The target is DUF4145 domain-containing protein from Escherichia coli.

Target sequence: MSGQVVAVECFNDEMTERWYVSGFRPKYFYPPLPLFLFPEKCPEDIADLLAEVSALIPSHPASAVNTMRTILEMMLDSLDVPREKTVKGKIIRLSTHERITNYSDKLGSNKDAFMALKWLGNHGSHGGIKVTRSSINDACILIGHLIDFLFLESPDVTIHIERINNVYAPKKE

Starting nanobody: EVQLVESGGGVVQPGGSLRLSCVASRILVSRHIMAWYRQTPGNQRDWLATITPRGNIQYADSVKGRFTVSRDNAKNTVYLQMNSLRPEDTALYYCRDSTNGYWGQGTLVTVSS

Folding the sequences together gives this model.
Amino acid sequence: MSGQVVAVECFNDEMTERWYVSGFRPKYFYPPLPLFLFPEKCPEDIADLLAEVSALIPSHPASAVNTMRTILEMMLDSLDVPREKTVKGKIIRLSTHERITNYSDKLGSNKDAFMALKWLGNHGSHGGIKVTRSSINDACILIGHLIDFLFLESPDVTIHIERINNVYAPKKE
Amino acid sequence: EVQLVESGGGVVQPGGSLRLSCVASRILVSRHIMAWYRQTPGNQRDWLATITPRGNIQYADSVKGRFTVSRDNAKNTVYLQMNSLRPEDTALYYCRDSTNGYWGQGTLVTVSS
Repeated sequence: MSGQVVAVECFNDEMTERWYVSGFRPKYFYPPLPLFLFPEKCPEDIADLLAEVSALIPSHPASAVNTMRTILEMMLDSLDVPREKTVKGKIIRLSTHERITNYSDKLGSNKDAFMALKWLGNHGSHGGIKVTRSSINDACILIGHLIDFLFLESPDVTIHIERINNVYAPKKE
Repeated sequence: EVQLVESGGGVVQPGGSLRLSCVASRILVSRHIMAWYRQTPGNQRDWLATITPRGNIQYADSVKGRFTVSRDNAKNTVYLQMNSLRPEDTALYYCRDSTNGYWGQGTLVTVSS
């Protein structure tokens, strides 16, 4: 049970419909649970938007995807990826695509995750959204991964290693 | 308010080494995205390296293999170990809290004969 995918109950605004999002989440909640487990580890403005995504997914998935796009831009900001560049004294806004491709050294191994979220976000903002529930779940997983990469501390395992070694390791190398 | 105080700059011969320190107050360096930059007169600040709370580190191509970022959470300090220094590395070096957008005041590194 606890090691399996946990279905998170979600409700519409009127509390008359429910649906589930798969993931590592507790089984039953009222009001809707956050889909992201580490809001206090994020900058406050990103954490607020993550909560907004969790609230929007049940009834307003297109709005949730638009909010995910905003979160993507702010994650790029957190890595010091600029929104503009100066060319011959002229300021030019960078597209999200350019931010990801031109500054990929700042993104490390996560370039493809940023790009996937960008493609999803493009479909959420204009011309009627054709985003499936499966794609929204994938996006939430990617956002959670990026939040973990950017803002979540590693557990300090050093003391645990030292405690075990002090008792069980040979006293000489 | 966040304060970042860099130290460890100085004059060194080409091929030498320096270790810069950035001591933070009012934030924990283990919980923020921290970065090192440098700036020469008349130019933009150049990104050198970033360390995330999880300990993931990215380097600019110009310094890979010569510069190493580390941090000591007990001292709330981020370090930049600079080896094989070149005259082109002469600059004012800044620590940045990229999560909040704060800069330190900088420490000067001069590489000359």

Every structure and every change in binding described here comes from computer prediction, not from a laboratory measurement.

## Pro53Phe

Counting residues sequentially along the chain, position 53 falls in the nanobody's second binding loop, CDR2. What happens if its compact proline becomes a large, flat aromatic ring?

Prediction: the substitution is predicted to be strongly deleterious, so the starting design remains the working design. Pro53 packs on the target's Leu150 and Phe151. With Phe53 the model finds no placement it trusts, so no new contacts can be read. The likely problem is size: phenylalanine is greasy enough for this surface but much bulkier.

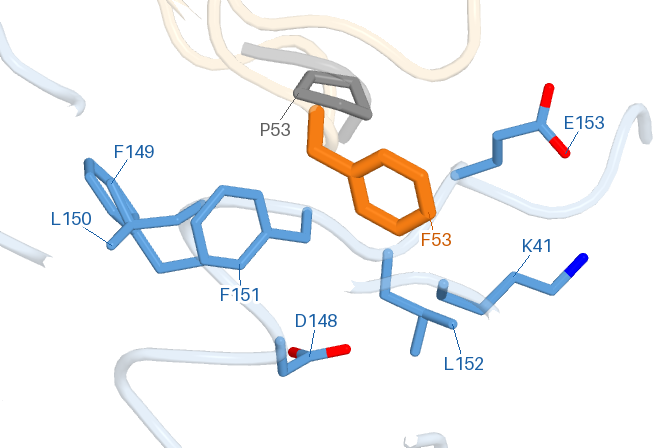
Pro53Phe in close-up, with the old side chain gray, the new one orange and target residues Phe149, Leu150, Phe151 and Leu152 among those in blue. Throughout, dashed lines are the polar contacts of just the one model drawn; some don't hold up in repeat predictions, and the text doesn't count them.

## Ile33Leu

Position 33 is in CDR1. Isoleucine and leucine have the same atoms, branched differently. Can so small a substitution matter?

Prediction: yes, it is predicted to be beneficial, and Leu33 enters the working design. Ile33 packs on target residues Ser78, Leu150 and Phe151, whereas Leu33 is modelled against Ser78 alone. Elsewhere, the side chain of binder Arg54 gains a hydrogen bond to the backbone of Asp148. The contacts at position 33 do not explain the gain, since they become fewer.

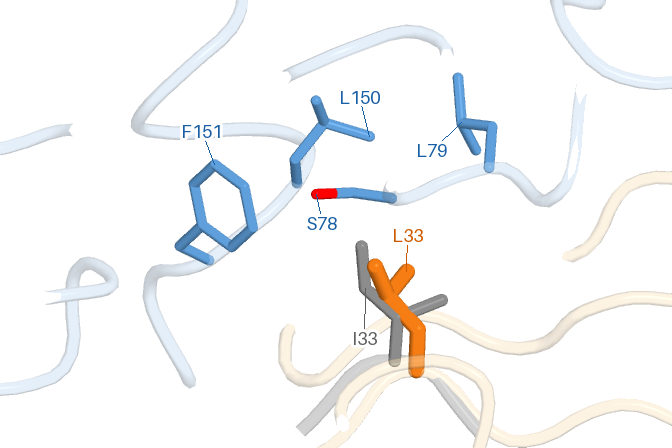
Ile33Leu in close-up, with target residues Ser78, Leu79, Leu150 and Phe151.

## Arg54Lys with Arg96Asn

Arg54 sits in CDR2 and Arg96 in CDR3. One substitution keeps the positive charge; the other removes it. Does the pair hold?

Prediction: this double mutant is predicted to be strongly deleterious, and the working design is unchanged. Arg54 hydrogen-bonds through its side chain to the backbone of Asp148, and through its own backbone to Leu152 and Ser154. Arg96 forms a salt bridge with the target's Asp80. No reliable pose remains. Losing the charge opposite Asp80 is a plausible cause, but the pair cannot be separated.

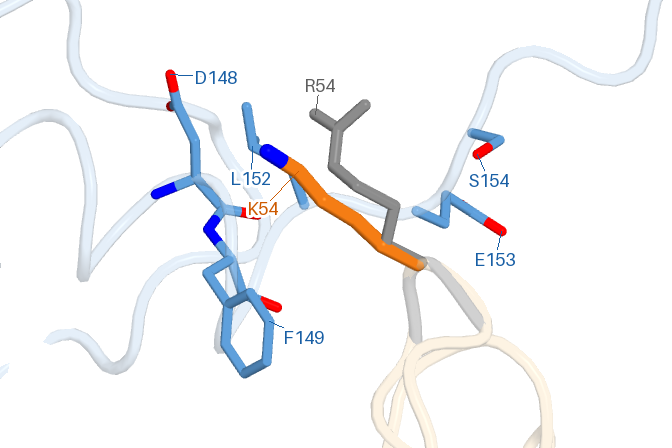
Arg54Lys in close-up, with target residues Asp148, Phe149, Leu152, Glu153 and Ser154.

## Tyr59Asp with Ser98Gly

Tyr59 lies at the end of CDR2, Ser98 in CDR3. What follows when the first becomes acidic and the second loses its side chain?

Prediction: a strongly deleterious effect is predicted, so neither substitution is kept. Tyr59 only grazes the target's Asp105, while Ser98 hydrogen-bonds to Asp80. The mutant's pose is too uncertain to show what replaces them. One inference is that Asp59 would bring negative charge towards Asp105, although the loss at Ser98 could matter as much.

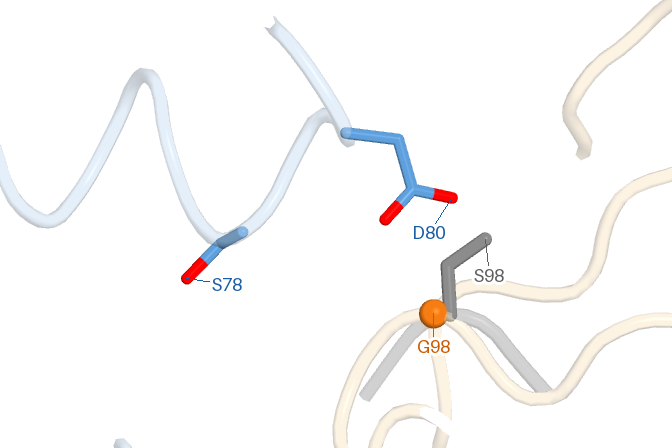
Ser98Gly in close-up, with target residues Ser78 and Asp80.

## Arg31Leu with Leu33Ile

Both positions are in CDR1. Leu33Ile restores the starting residue, while Arg31Leu swaps a charge for a greasy chain. Where does that leave the mutant?

Prediction: well behind, as the pair is predicted to be strongly deleterious and the working design stands. Arg31 makes a salt bridge with the target's Glu153, and Leu33 packs on Ser78; neither contact can be traced in the mutant. Because Ile33 was already acceptable in the starting design, the size of the fall hints that losing the charge at position 31 contributes.

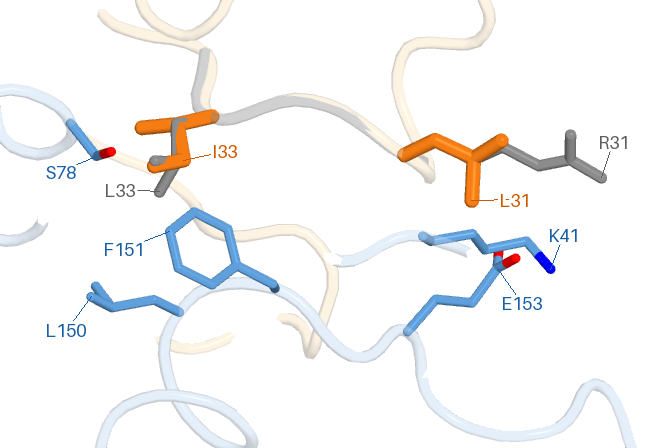
Arg31Leu and Leu33Ile in close-up, with target residues Lys41, Ser78, Leu150, Phe151 and Glu153.

## Arg54Leu with Asn56Met

Here two polar CDR2 residues become hydrophobic. Does a greasier loop suit the target?

Prediction: not in this form. The mutant is predicted to be strongly deleterious and is set aside. Arg54 hydrogen-bonds to Asp148, Leu152 and Ser154, and Asn56 packs on the target's Phe149. With both replaced, the model cannot settle the complex. Lost polarity may be to blame, but nothing here says which position matters more.

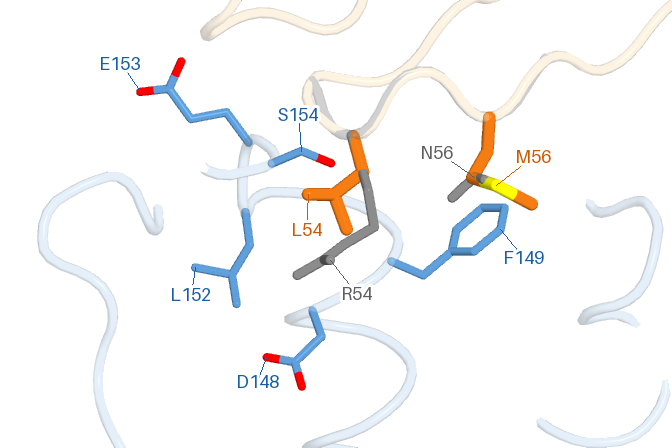
Arg54Leu and Asn56Met in close-up, with target residues Asp148, Phe149, Leu152, Glu153 and Ser154.

## Ser30Phe

Ser30, in CDR1, is small and polar. Could an aromatic ring find something to hold there?

Prediction: the substitution is predicted to be strongly deleterious, leaving the working design as it was. Ser30 makes only slight contact with the target's Glu153, so little is lost directly. The new residue leaves no dependable pose. Perhaps a large, nonpolar ring is simply a poor neighbor for a charged glutamate.

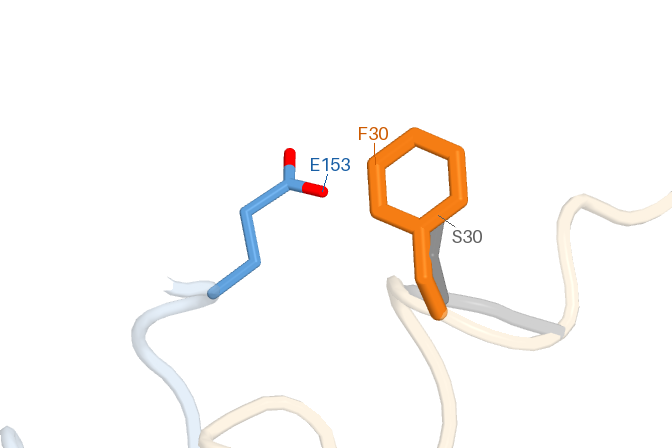
Ser30Phe in close-up, with target residue Glu153.

## Leu33Asn with Arg96His

This pair makes position 33 in CDR1 polar and puts a smaller, less reliably charged ring at position 96 in CDR3. Can the interface absorb both?

Prediction: it is predicted to be strongly deleterious, and the working design keeps Leu33 and Arg96. Those residues pack on Ser78 and form a salt bridge with Asp80, respectively. The model offers no firm arrangement for the mutant. A weaker charge opposite Asp80 may explain part of the fall, but asparagine's share is unknown.

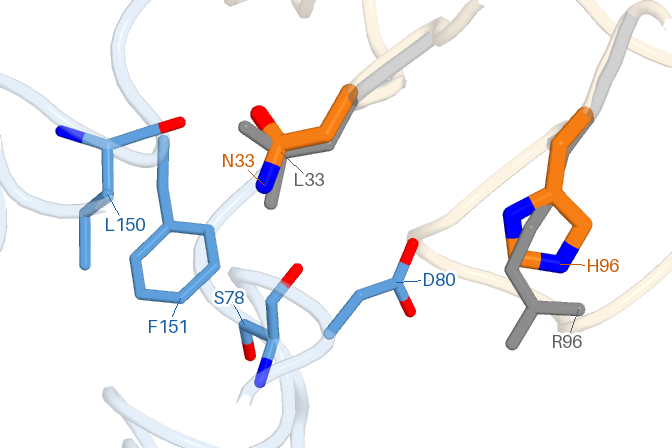
Leu33Asn and Arg96His in close-up, with target residues Ser78, Asp80, Leu150 and Phe151.

## Leu33Asn with Arg54Tyr

Now Leu33Asn is joined by a different partner, a tyrosine at position 54 in CDR2. Does the new company change its fate?

Prediction: the fate is the same, with a strongly deleterious effect predicted and nothing carried forward. Leu33 packs on Ser78; Arg54 reaches Asp148, Leu152 and Ser154 through hydrogen bonds. The mutant has no trustworthy pose. Leu33Asn has now appeared in two failing pairs, which raises suspicion of a polar residue there without proving it.

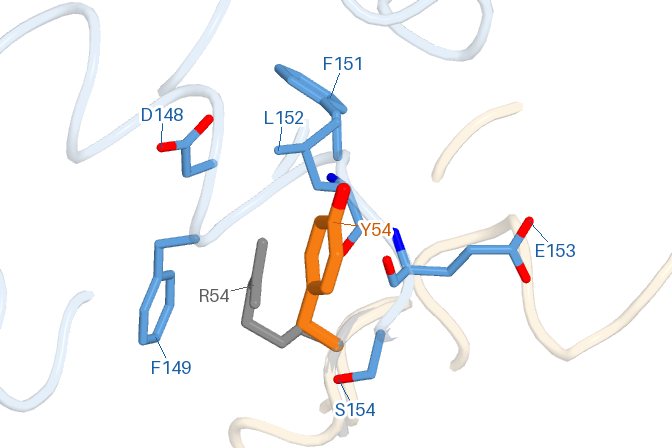
Arg54Tyr in close-up, with target residues Asp148, Phe149, Phe151, Leu152, Glu153 and Ser154.

## Gln58Thr with Tyr59Gly

Both neighbors at the end of CDR2 shrink, and Tyr59 loses its ring altogether. Is that a loss or a relief?

Prediction: a relief, for the pair is predicted to be beneficial and joins the working design. Gln58 lies loosely among Asp105, Lys106, Leu107, Gly108 and Phe149; Thr58 packs on Lys106. Residue 59 stays at the edge of Asp105 in both forms. The side chain of Asn56 also gains a hydrogen bond to the backbone of Phe149. Less bulk may allow a closer fit, though the credit belongs to the pair.

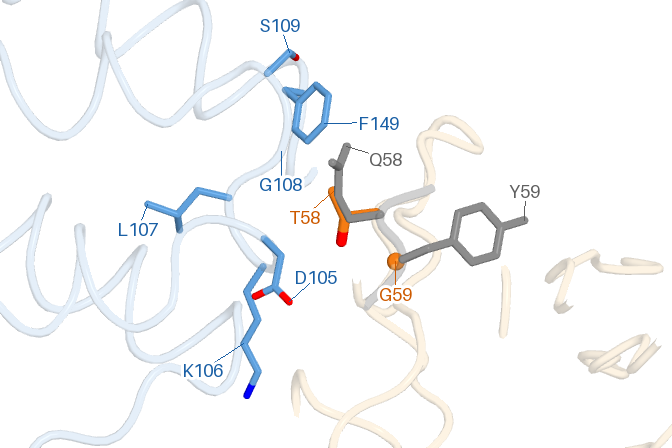
Gln58Thr and Tyr59Gly in close-up, with target residues Asp105, Lys106, Leu107, Gly108, Ser109 and Phe149.

## Thr52Met with Arg54Gly

In CDR2, threonine becomes a longer, greasier methionine, while arginine gives up its entire side chain. Can the first substitution make up for the second?

Prediction: together they are predicted to be beneficial, and both enter the working design. Thr52's side-chain hydrogen bond to the backbone of Phe149 disappears, but Met52 packs on Phe149 and Leu150. Arg54's salt bridge with Asp148 goes too, yet Gly54 keeps backbone hydrogen bonds to Leu152 and Ser154. Thr58 now also packs on Phe149. Methionine's hydrophobic match is a reasonable explanation, but the two effects are not separated.

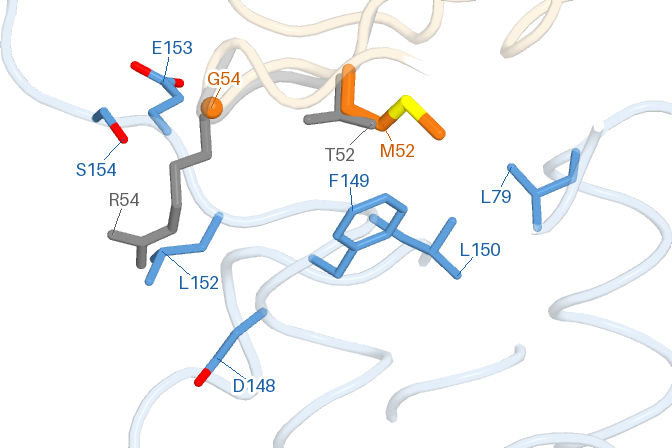
Thr52Met and Arg54Gly in close-up, with target residues Leu79, Asp148, Phe149, Leu150, Leu152, Glu153 and Ser154.

## Gly54Arg with Thr58Met

Position 54 regains its arginine, now beside Met52, and Thr58 becomes methionine. Does more side chain mean more binding?

Prediction: no, the pair is predicted to be strongly deleterious, so Gly54 and Thr58 stay. Arg54 packs on Phe149 and Leu152 but loses both of Gly54's backbone hydrogen bonds. Met58 still packs on Lys106 and Phe149, without Thr58's side-chain hydrogen bond to the backbone of Lys106. Asn56 loses its bond to Phe149 as well. New contacts from Ser30 to Glu153 and Met52 to Leu79 do not compensate, perhaps because so much hydrogen bonding is gone.

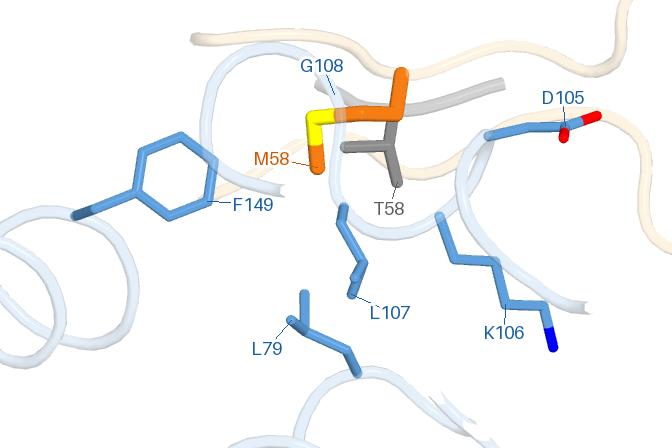
Thr58Met in close-up, with target residues Leu79, Asp105, Lys106, Leu107, Gly108 and Phe149.

## Gly54Glu with Arg96Pro

One substitution adds negative charge in CDR2; the other removes positive charge from CDR3. How does the target respond?

Prediction: the mutant is predicted to be strongly deleterious, and the working design does not move. Gly54's backbone bonds to Leu152 and Ser154, and Arg96's salt bridge with Asp80, cannot be recovered from an unsettled model. Removing the positive partner of Asp80 is a likely weakness, with Glu54's contribution left open.

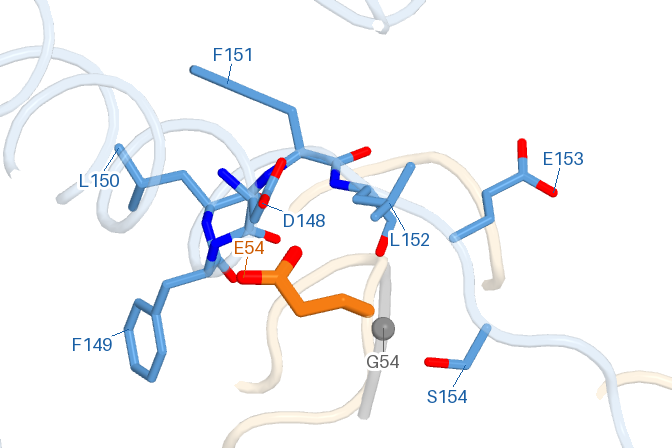
Gly54Glu in close-up, with target residues Asp148, Phe149, Leu150, Phe151, Leu152, Glu153 and Ser154.

## Thr58Met

This CDR2 substitution appeared earlier with a partner. What does it do alone?

Prediction: by itself it is predicted to be strongly deleterious, and Thr58 is retained. Met58 packs on Leu107 and Phe149, but the hydrogen bond to the backbone of Lys106 is lost. The whole pose shifts: Leu33 leaves Phe151, and Gly54 loses its bonds to Leu152 and Ser154. Methionine's greater size and lack of a hydroxyl group may both count against it.

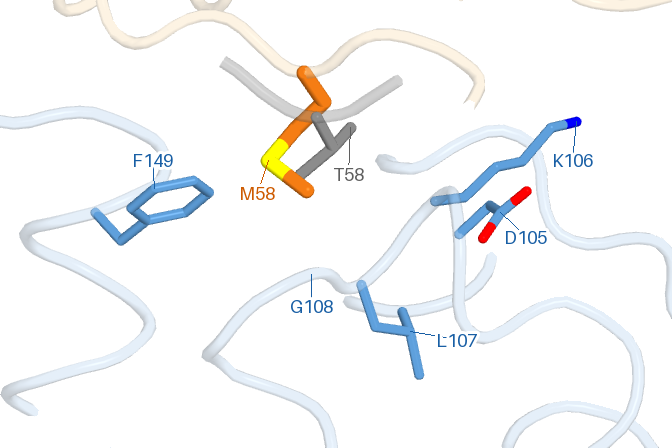
Thr58Met in close-up, with target residues Asp105, Lys106, Leu107, Gly108 and Phe149.

## Gly54Leu

Position 54 in CDR2 now receives a hydrophobic side chain, with no second substitution to confuse matters. Is there room for it?

Prediction: it is predicted to be strongly deleterious, so glycine remains. Gly54 bonds through its backbone to the target's Leu152 and Ser154, and with Leu54 the model loses confidence in the pose. The added bulk probably interferes with that close backbone contact.

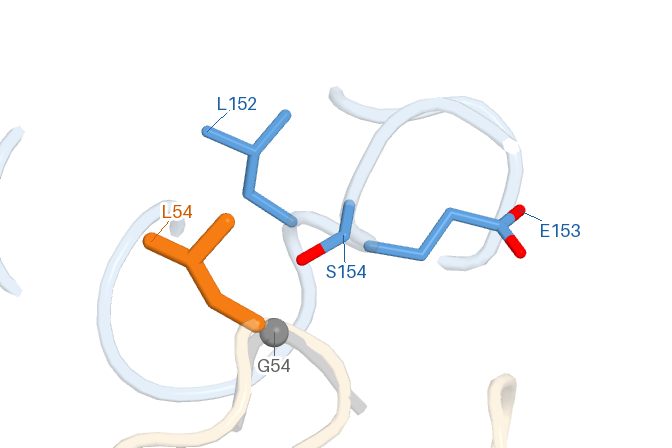
Gly54Leu in close-up, with target residues Leu152, Glu153 and Ser154.

## Ser30Asp with Gly54His

Ser30 in CDR1 becomes acidic, and Gly54 in CDR2 gains a ring. Could a new charge pay for the added bulk?

Prediction: it does not, as the pair is predicted to be strongly deleterious and the working design holds. Asp30 gains a salt bridge and a backbone hydrogen bond with the target's Lys41. His54 packs on Phe151, Leu152 and Glu153, but both backbone bonds from position 54 vanish. The pose shifts, and Thr58 loses its bond to Lys106. A well-matched charge is evidently not enough if the rest of the interface is disturbed.

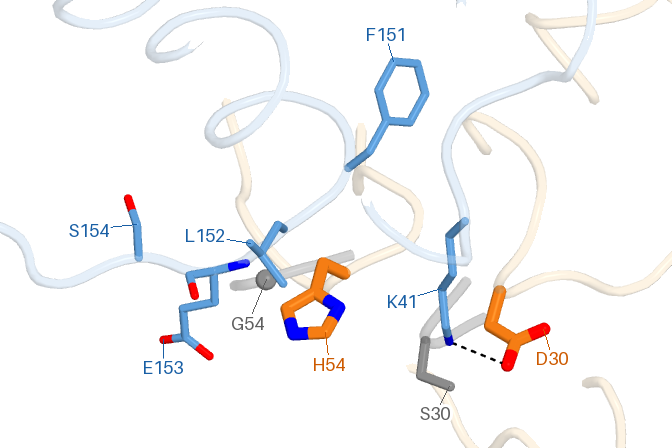
Ser30Asp and Gly54His in close-up, with target residues Lys41, Phe151, Leu152, Glu153 and Ser154.

## Arg31Ile with Arg96His

Two arginines, one in CDR1 and one in CDR3, are replaced together. How much does the interface lean on their charge?

Prediction: heavily, it seems, since the double mutant is predicted to be strongly deleterious and is not adopted. Arg31 pairs with the target's Glu153 and Arg96 with Asp80. No dependable pose survives to show alternatives. Weakening two opposite-charge pairings is a natural explanation, though their shares cannot be divided.

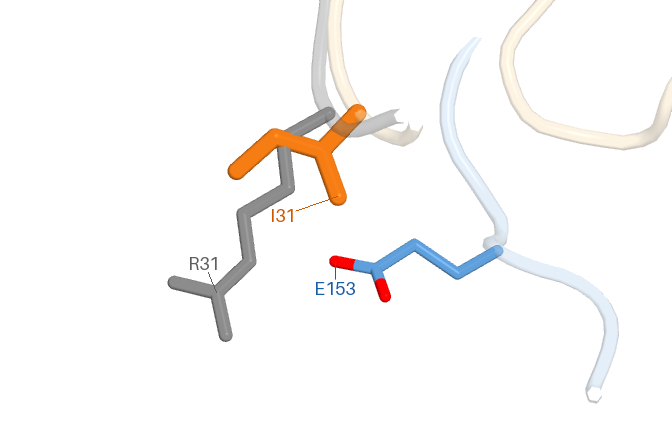
Arg31Ile in close-up, with target residue Glu153.

## The final design

The last working design carries Leu33, Met52, Gly54, Thr58 and Gly59. Compared with the start, these changes together are predicted to be strongly beneficial, though confidence in the modelled interface is only moderate.

Final nanobody: EVQLVESGGGVVQPGGSLRLSCVASRILVSRHLMAWYRQTPGNQRDWLATIMPGGNITGADSVKGRFTVSRDNAKNTVYLQMNSLRPEDTALYYCRDSTNGYWGQGTLVTVSS

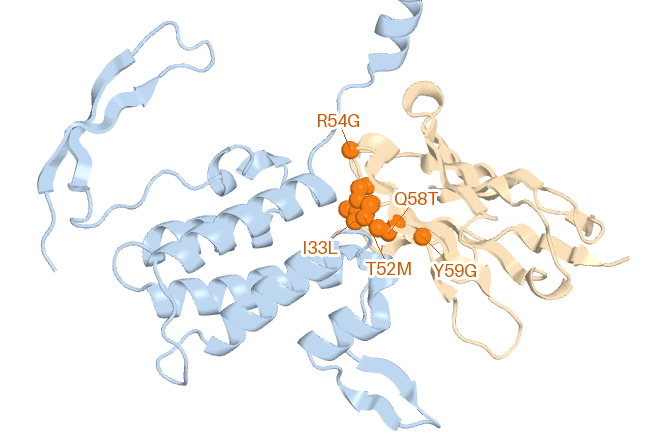
The whole final complex, with the target pale blue, the binder pale orange and the side chains that differ from the start shown as orange spheres.

## What this target wants from a binder

What do the predictions favor? First, positive charge at positions 31 and 96, facing the target's Glu153 and Asp80. Every replacement tried there fell badly, though always in pairs. Ser98 and Tyr37 add modelled hydrogen bonds to Asp80; Ser98 was changed only alongside Tyr59, and Tyr37 was never tested.

Second, a fitted hydrophobic surface against Phe149, Leu150 and Phe151. Leucine at 33 is favored over isoleucine, while asparagine failed in both its pairs. Methionine at 52 looks suitable, and proline at 53 is preferred to phenylalanine.

Third, a compact CDR2 that keeps its hydrogen bonds. At 54, glycine is favored in the current setting: leucine alone is predicted to be harmful, and larger residues failed in pairs. Arginine did serve in the earlier design, so bulk there is not always excluded. Threonine at 58 is clearly preferred to methionine, and Asn56 is best kept, with the caveat that its only replacement came in a pair.

What should be avoided? A large aromatic ring at 30 or 53, lost positive charge at 31 or 96, and extra side chain at 54 or 58 that costs hydrogen bonds. Trp47, beside Asp105 and Lys106, remains untested, as does Asp61, whose negative charge lies close to Asp105. New contacts alone are a poor guide: several mutants gained some and were still predicted to bind far less well.